The target is a helix-turn-helix protein from Alphaproteobacteria, a member of a fold family best known for binding DNA; the sequence used may be a single domain of a longer protein.

Target sequence: MTPEQCRAGRALVDWSRERLADASKVSHRTIVDFERGARAPRAGTLEALRHALEDLGVVFLASGEVKDGGPGVRLKKEG

The binder is a nanobody of 119 residues, numbered sequentially along the chain rather than by an antibody scheme.

Starting binder sequence: QVQLAETGGGLVQPGGARTLSCAASESVTSFKILGWYRQAPGKPRELVAEILDNGQKLYGDSLKGRFTISRDNAANTVNLQMNNLAPEDTALYYCNAFGFVNYRKARYWGQGTQVTVSS

Co-folded model of the target and the binder:
């Protein structure tokens, strides 16, 4: 999960960083630093954030991955 | 269309208790988040409590553990137990439901029920 994906996932469920912090039990500061690209959190911290958003129905896609779901956006593949 | 109906409001003395109930026109298990918000005169609407479909509960920062949200699937309601009420809890309390319809987010609000804490 990238910082941009985390922001997008929060937008899909109308969650602030504070709400995500409460649900994931990851500190608000850690989420701010992660989403700003200031620090890479540990793998367990990333999993906690992703799991909290997935529990609400957010689907995260790897590059080129296709899954059923609602409308979304992604960067186009370079030629 | 989803309808939400709040009950249980009214006048209560300081230190008192009250339970608000929200009945939904569709099964409460069909929503991702059910919750309560409140709005005091001249203030923005603020989160009171939410319950996620996995049972996790989230509370607003100012409640100091005095409020408890619960979901009653058999009665098809979401309830807010309020204890040790104070004048600052005076507000219009709204039921809220959030989920997805046809892969799009959908949010529904009730009409609100007034809770007034005063001598």
């Amino acid at each position: 999960m990238t910082p941009e994906q985390c922001r997008a996932g929060r937008a899909l469920v109308d969650w602030s960083r504070e709400r995500l912090a409460d649900a994931s039990k990851v500190s608000h500061r850690t989420i701010v630093d992660f989403e700003r690209g200031a620090r890479a959190p540990r793998a367990g911290t990333l999993e906690a954030l992703r799991h909290a958003l997935e529990d609400l129905g957010v689907v995260f896609l790897a590059s080129g991955e296709v899954k059923d779901g609602g409308p979304g956006v992604r960067l186009k593949k370079e030629g | 269309q989803v309808q939400l109906a709040e009950t249980g409001g009214g006048l209560v003395q300081p230190g008192g208790a009250r339970t608000l109930s929200c009945a939904a026109s569709e099964s409460v298990t069909s929503f991702k988040i059910l919750g309560w918000y409140r709005q005091a005169p001249g203030k923005p609407r603020e989160l009171v409590a939410e319950i996620l479909d996995n049972g996790q509960k989230l509370y607003g920062d100012s409640l100091k553990g005095r409020f408890t949200i619960s979901r009653d699937n058999a009665a098809n309601t979401v309830n807010l137990q309020m204890n040790n009420l104070a004048p600052e809890d005076t507000a219009l309390y709204y039921c809220n439901a959030f989920g997805f319809v046809n892969y799009r987010k959908a949010r529904y609000w009730g009409q609100g029920t007034q809770v007034t804490v005063s001598s």

The site on the target combines helical residues (A11, L12, V13, E18, R19, D22, A23, D55 and L56) with loop residues (D14, W15, K25, G69, G70 and P71). It offers a greasy patch around V13, W15 and L56, acidic side chains at D14, D22 and D55, and a compact G69-G70-P71 stretch. Nothing here was tested at the bench: the structures and the effects on binding all come from models.

The first design carried D53→H in CDR2 of the binder, where the aspartate had only grazed the target's D55. With the binder altered this way, its predicted grip on the target was tightened, and H53 joined the working design. The histidine was modelled against D55 and L56, with a hydrogen bond to the backbone of D55. Removing a negative charge from beside an acidic residue probably helped.

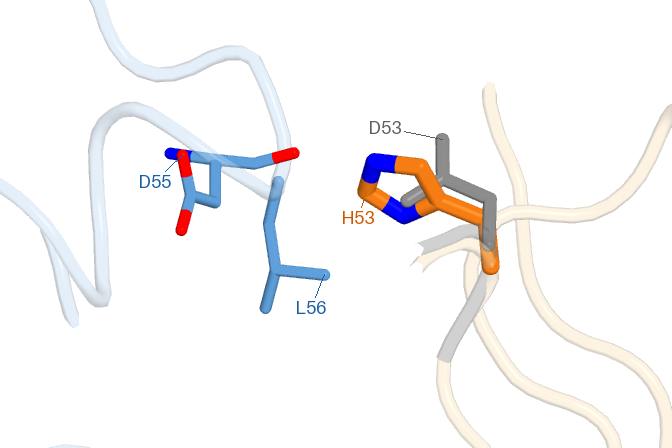
Close-up of D53→H, with the old side chain in gray, the new one in orange, and the target's D55 and L56 in blue. These views use one predicted model apiece and draw its polar contacts as dashes; the description keeps to bonds found in a majority of the models.

Next came L52→N together with H53→N. L52 had rested against the target's W15, and H53 held D55 and L56. Predicted affinity for this variant went down sharply, so the working design stood. Neither asparagine could be placed with confidence. A polar side chain is probably a poor substitute for leucine beside W15, though the pair cannot be separated.

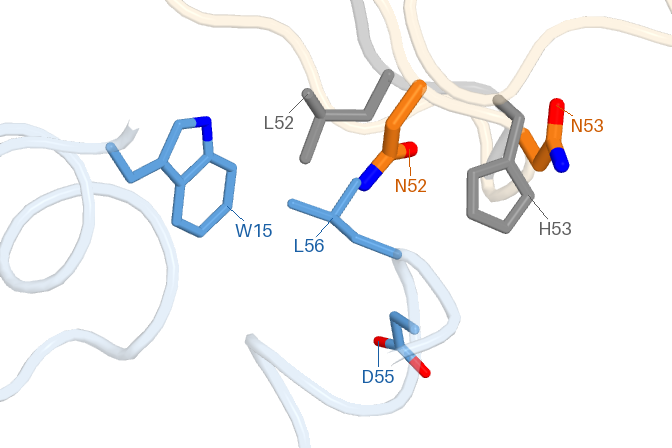
Close-up of L52→N and H53→N, with W15, D55 and L56 of the target.

The third design paired I33→L, in CDR1, with H53→Y. I33 had sat against W15 and L56, and H53 against D55 and L56. Carrying both, the binder was predicted to form a weaker interaction than that of the working design, which was kept. The new contacts were uncertain, so the model gives no clear reason for the loss.

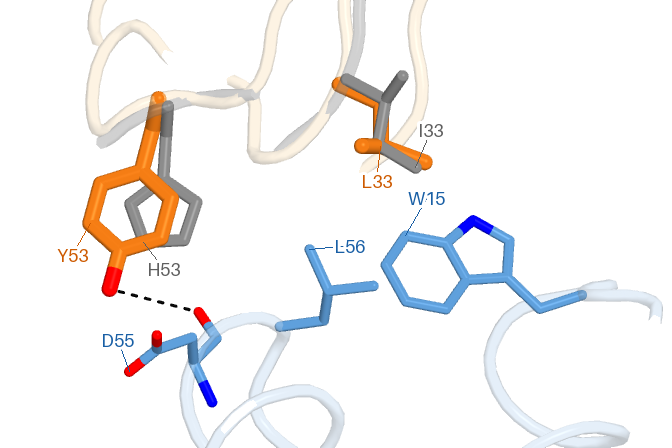
Close-up of I33→L and H53→Y, with W15, D55 and L56 of the target.

F98→L and R107→T then changed CDR3 at two points. F98 had covered V13, while R107 formed a salt bridge with D14. What the two produced, where the target was concerned, was much weaker predicted binding, and they were dropped. Their poses were unreliable, but threonine has no charge with which to answer D14, a likely part of the loss.

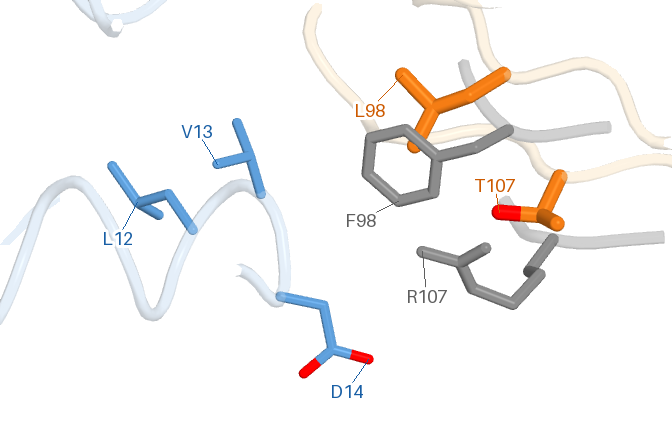
Close-up of F98→L and R107→T, with L12, V13 and D14 of the target.

L52→I and R107→S were introduced together, again touching the contact with W15 and the salt bridge to D14. Binding was predicted to be severely weakened, and the working design was unchanged. No dependable contacts emerged for either residue. Serine, like threonine, cannot replace arginine's charge; whether isoleucine's different shape also cost something is unresolved.

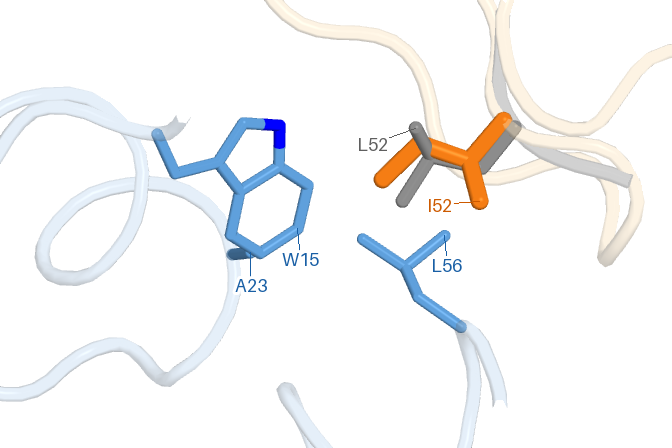
Close-up of L52→I, with W15, A23 and L56 of the target.

The next design joined F98→Y, at the V13 contact, to Y103→W, where tyrosine had lain along G69, G70 and P71. The pair was evaluated computationally for its effect on binding, and the call was strongly unfavorable, so neither was retained. The model was unsure of both new side chains. Tryptophan's greater bulk may have suited the compact loop poorly.

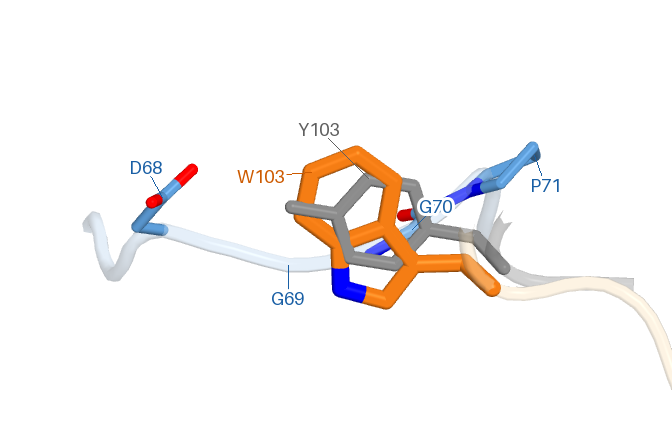
Close-up of Y103→W, with D68, G69, G70 and P71 of the target.

The binder was then altered by K32→R and L58→V. K32 had leaned on L56, and L58 on D22. Its predicted grip on the target was greatly loosened, and the working design stayed in place. Neither replacement had a trustworthy pose. Arginine preserves the positive charge and valine is merely shorter than leucine, so the contacts do not explain so large a drop.

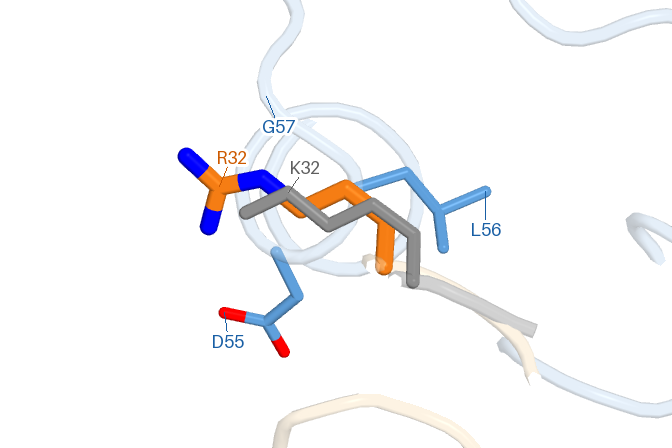
Close-up of K32→R, with D55, L56 and G57 of the target.

L52→A and F98→R struck two greasy contacts at once, leucine with W15 and phenylalanine with V13. Predicted affinity for the double variant fell heavily, and it was set aside. The contacts could not be assigned confidently, but alanine offers little surface and arginine brings charge to a nonpolar neighbor, so lost hydrophobic contact is a reasonable inference.

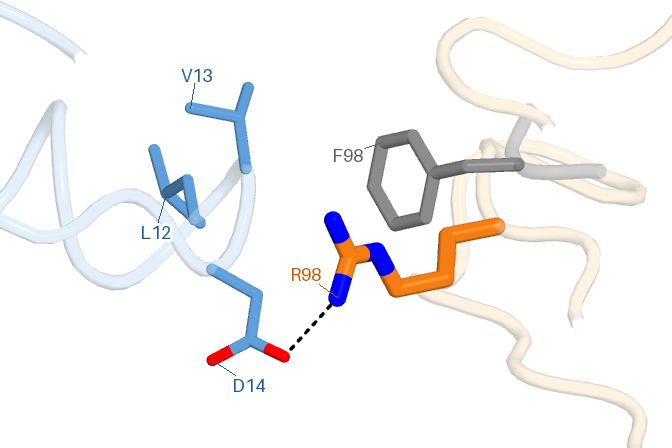
Close-up of F98→R, with L12, V13 and D14 of the target.

Attention moved to CDR2, with E50→M and Y59→W. E50 had made a salt bridge with the target's R19; Y59 had no steady contact. Carrying both, the binder was predicted to form a stronger interaction than that of the working design, and both were carried forward. M50 now lay against R19, with W59 just reaching it. Giving up a salt bridge would not itself suggest a gain, and the separate contributions are unknown.

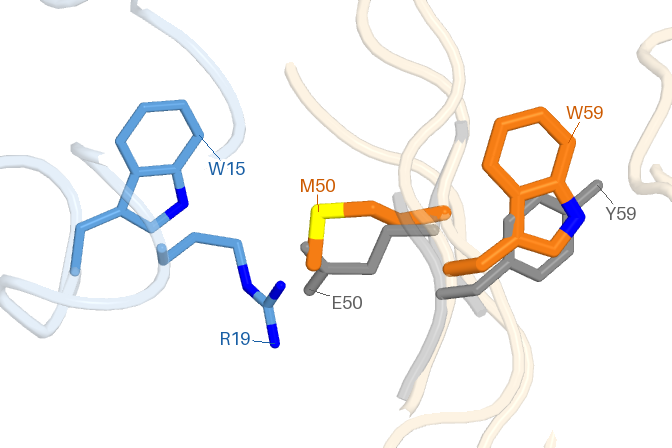
Close-up of E50→M and Y59→W, with W15 and R19 of the target.

K57→I was a single replacement at a CDR2 position without steady target contact. What it produced, where the target was concerned, was essentially unaltered predicted binding, and K57 was kept. Isoleucine made no steady contact either, which fits a side chain whose charge matters little to this interface.

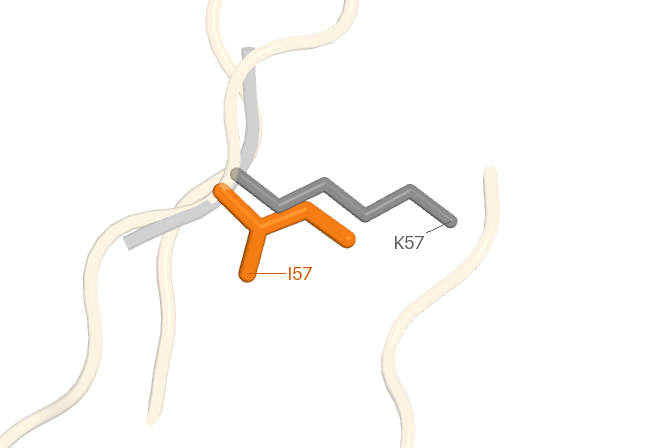
Close-up of K57→I, with no target residue near enough to be drawn.

N54→R and G99→R came next. N54 had hydrogen-bonded to D55, while G99 touched nothing steadily. When they were introduced into the working design, predicted binding improved, and both were carried forward. R54 formed a salt bridge with D55, a plausible benefit of pairing opposite charges. H53 regained its hydrogen bond to the D55 backbone, and F100 settled against V13. R99 found no steady partner, but its share was not isolated.

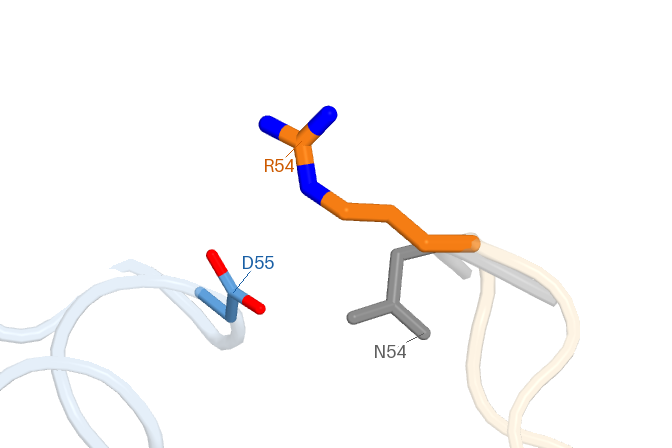
Close-up of N54→R, with D55 of the target.

M50→E and R54→N restored the starting residues at two positions while leaving W59 and R99 in place. M50 had made slight contact with W15 and R19, and R54 was bridged to D55. The pair was evaluated by the model for its effect on binding, and the call was heavily unfavorable; M50 and R54 stayed. E50 recovered its salt bridge with R19, but N54 only skimmed D55. Losing the charge pair at D55 probably contributed.

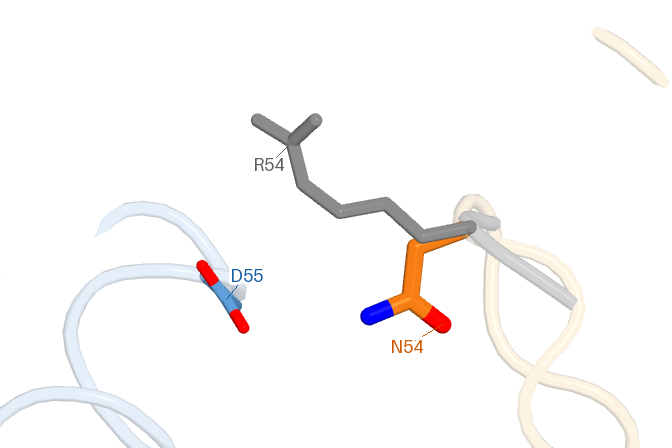
Close-up of R54→N, with D55 of the target.

The binder was next altered by K32→F and L52→F, at the residues meeting L56 and W15. Its predicted grip on the target was loosened by a wide margin, and the working design remained. Neither phenylalanine was placed reliably. Both are nonpolar, so greasiness alone is evidently not enough; the larger ring at position 52 may simply not fit.

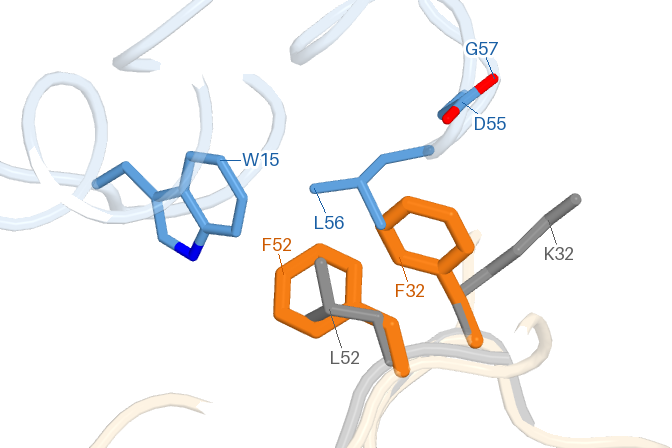
Close-up of K32→F and L52→F, laid onto the earlier design's pose, with W15, D55, L56 and G57 of the target.

I33→Y and L58→K followed, replacing an isoleucine set against W15 and L56 and a leucine set against D22 and A23. Predicted affinity for this variant dropped steeply, and it was not adopted. Y33 gained a hydrogen bond to the backbone of V13 but lost L56, while K58 kept D22 and lost A23. Backbone hydrogen bonds from Q56 to A23 and from K105 to A11 also disappeared. Charged lysine is probably less suited than leucine to nonpolar A23.

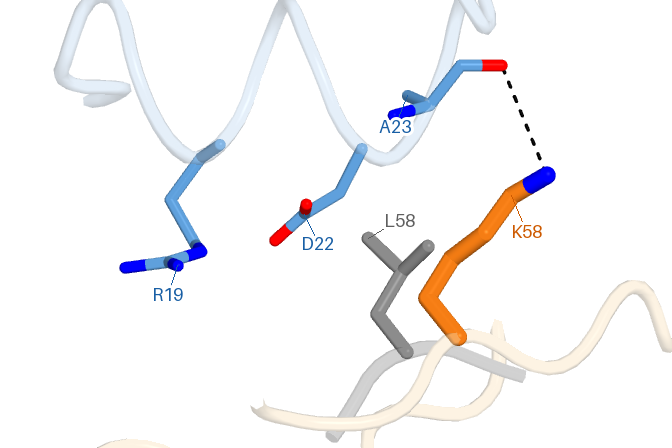
Close-up of L58→K, with R19, D22 and A23 of the target.

Y103→E and R107→K returned to CDR3, at the glycine-proline loop and at D14. Carrying them, the binder was predicted to form a weaker interaction than that of the working design, which was left as it was. K107 still made the salt bridge with D14. E103 kept G69 and G70 but lost P71 and came near D68, where two negative charges probably repel. F100 also traded L12 for G57.

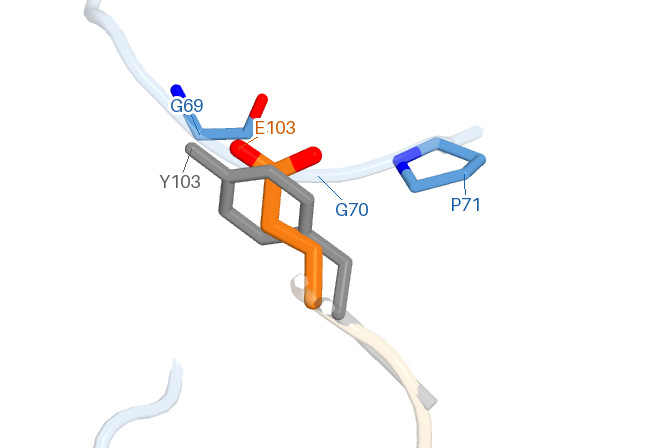
Close-up of Y103→E, with G69, G70 and P71 of the target.

Y103→I tested the same position alone, replacing the tyrosine that covered G69, G70 and P71. What it produced, where the target was concerned, was far weaker predicted binding, so Y103 was retained. I103 still met G70 and P71 but no longer G69, and F100 lost L12. With no other edit involved, the loss points to the tyrosine itself, whose broad aromatic ring isoleucine lacks.

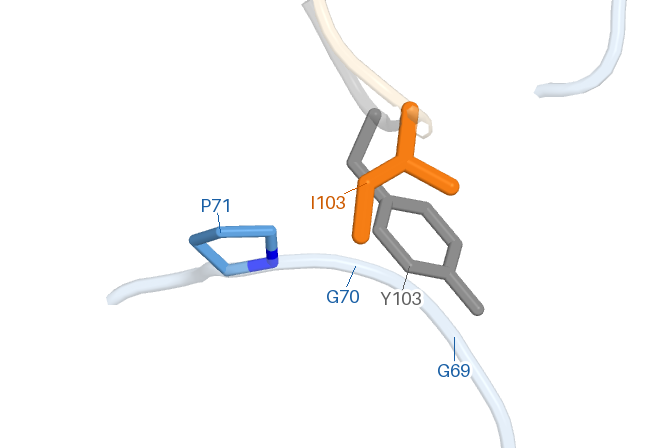
Close-up of Y103→I, with G69, G70 and P71 of the target.

F98→W and Y103→F kept aromatic rings at both places, facing V13 and the G69-G70-P71 loop. When they were introduced into the working design, predicted binding was drastically weakened, and neither was taken up. Both new residues held their predecessors' contacts, though I33 lost W15 and F100 lost L12. The direct contacts therefore do not account for the result; tryptophan's extra size is one possible factor.

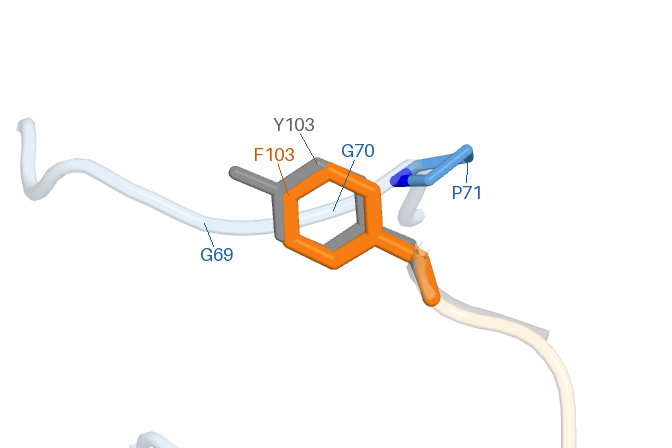
Close-up of Y103→F, with G69, G70 and P71 of the target.

Finally, L58→M and R107→I altered the residue against D22 and A23 and the one bridged to D14. The pair was evaluated in the model for its effect on binding, and the call was unfavorable, leaving the working design intact. M58 kept its neighbors and added W15, whereas I107 made only marginal contact with D14. F98 lost V13, and K105 lost its hydrogen bond to the A11 backbone. Isoleucine's missing charge is the likelier weakness.

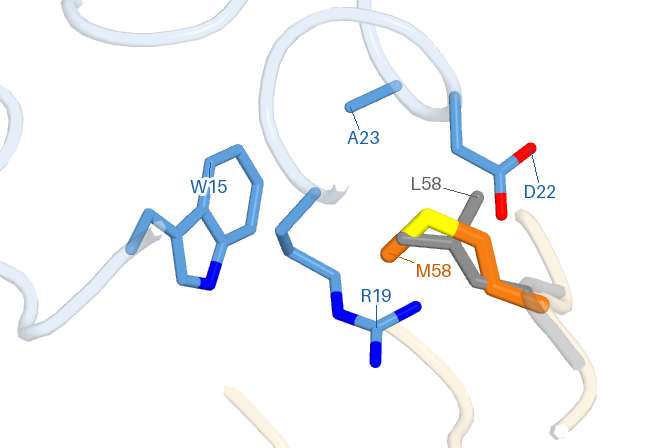
Close-up of L58→M, with W15, R19, D22 and A23 of the target.

The overall best was therefore the design carrying D53→H, E50→M, Y59→W, N54→R and G99→R, predicted to bind far better than the starting nanobody.

Final binder sequence: QVQLAETGGGLVQPGGARTLSCAASESVTSFKILGWYRQAPGKPRELVAMILHRGQKLWGDSLKGRFTISRDNAANTVNLQMNNLAPEDTALYYCNAFRFVNYRKARYWGQGTQVTVSS

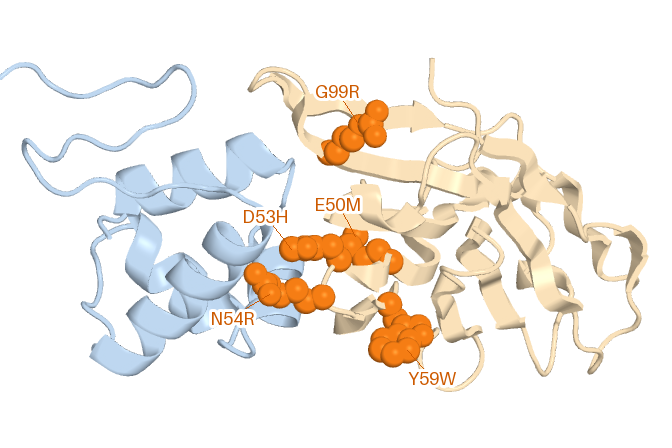
The whole final complex, with the target in pale blue, the binder in pale orange, and the side chains that differ from the start shown as orange spheres.

For this target, the predictions favor a binder that matches greasy surface with well-fitted nonpolar side chains and acidic residues with positive charge. I33 and L52 serve W15, with I33 also reaching L56; F98 covers V13, and L58 lies by D22 and A23. Every replacement tried at these four positions accompanied a predicted loss, even conservative ones, but always alongside a second edit, so the evidence for each is suggestive. K32, beside L56, carries the same caveat.

The clearest single-residue lessons are to prefer histidine over aspartate at 53, near D55, and tyrosine over isoleucine at 103, along G69, G70 and P71. Arginine at 54 is favored for its salt bridge with D55, and arginine at 107 for the one with D14; uncharged replacements at 107 always accompanied losses. Methionine at 50 belongs to the best design, though its own effect was never separated. Position 57 appears tolerant, at least of isoleucine. K105 and Q56, which hold the backbones of A11 and A23, were never varied and are sensibly left alone.

What to avoid, on these predictions, is negative charge facing D55 or D68, loss of positive charge opposite D14, and polar or poorly fitting side chains against W15 and V13.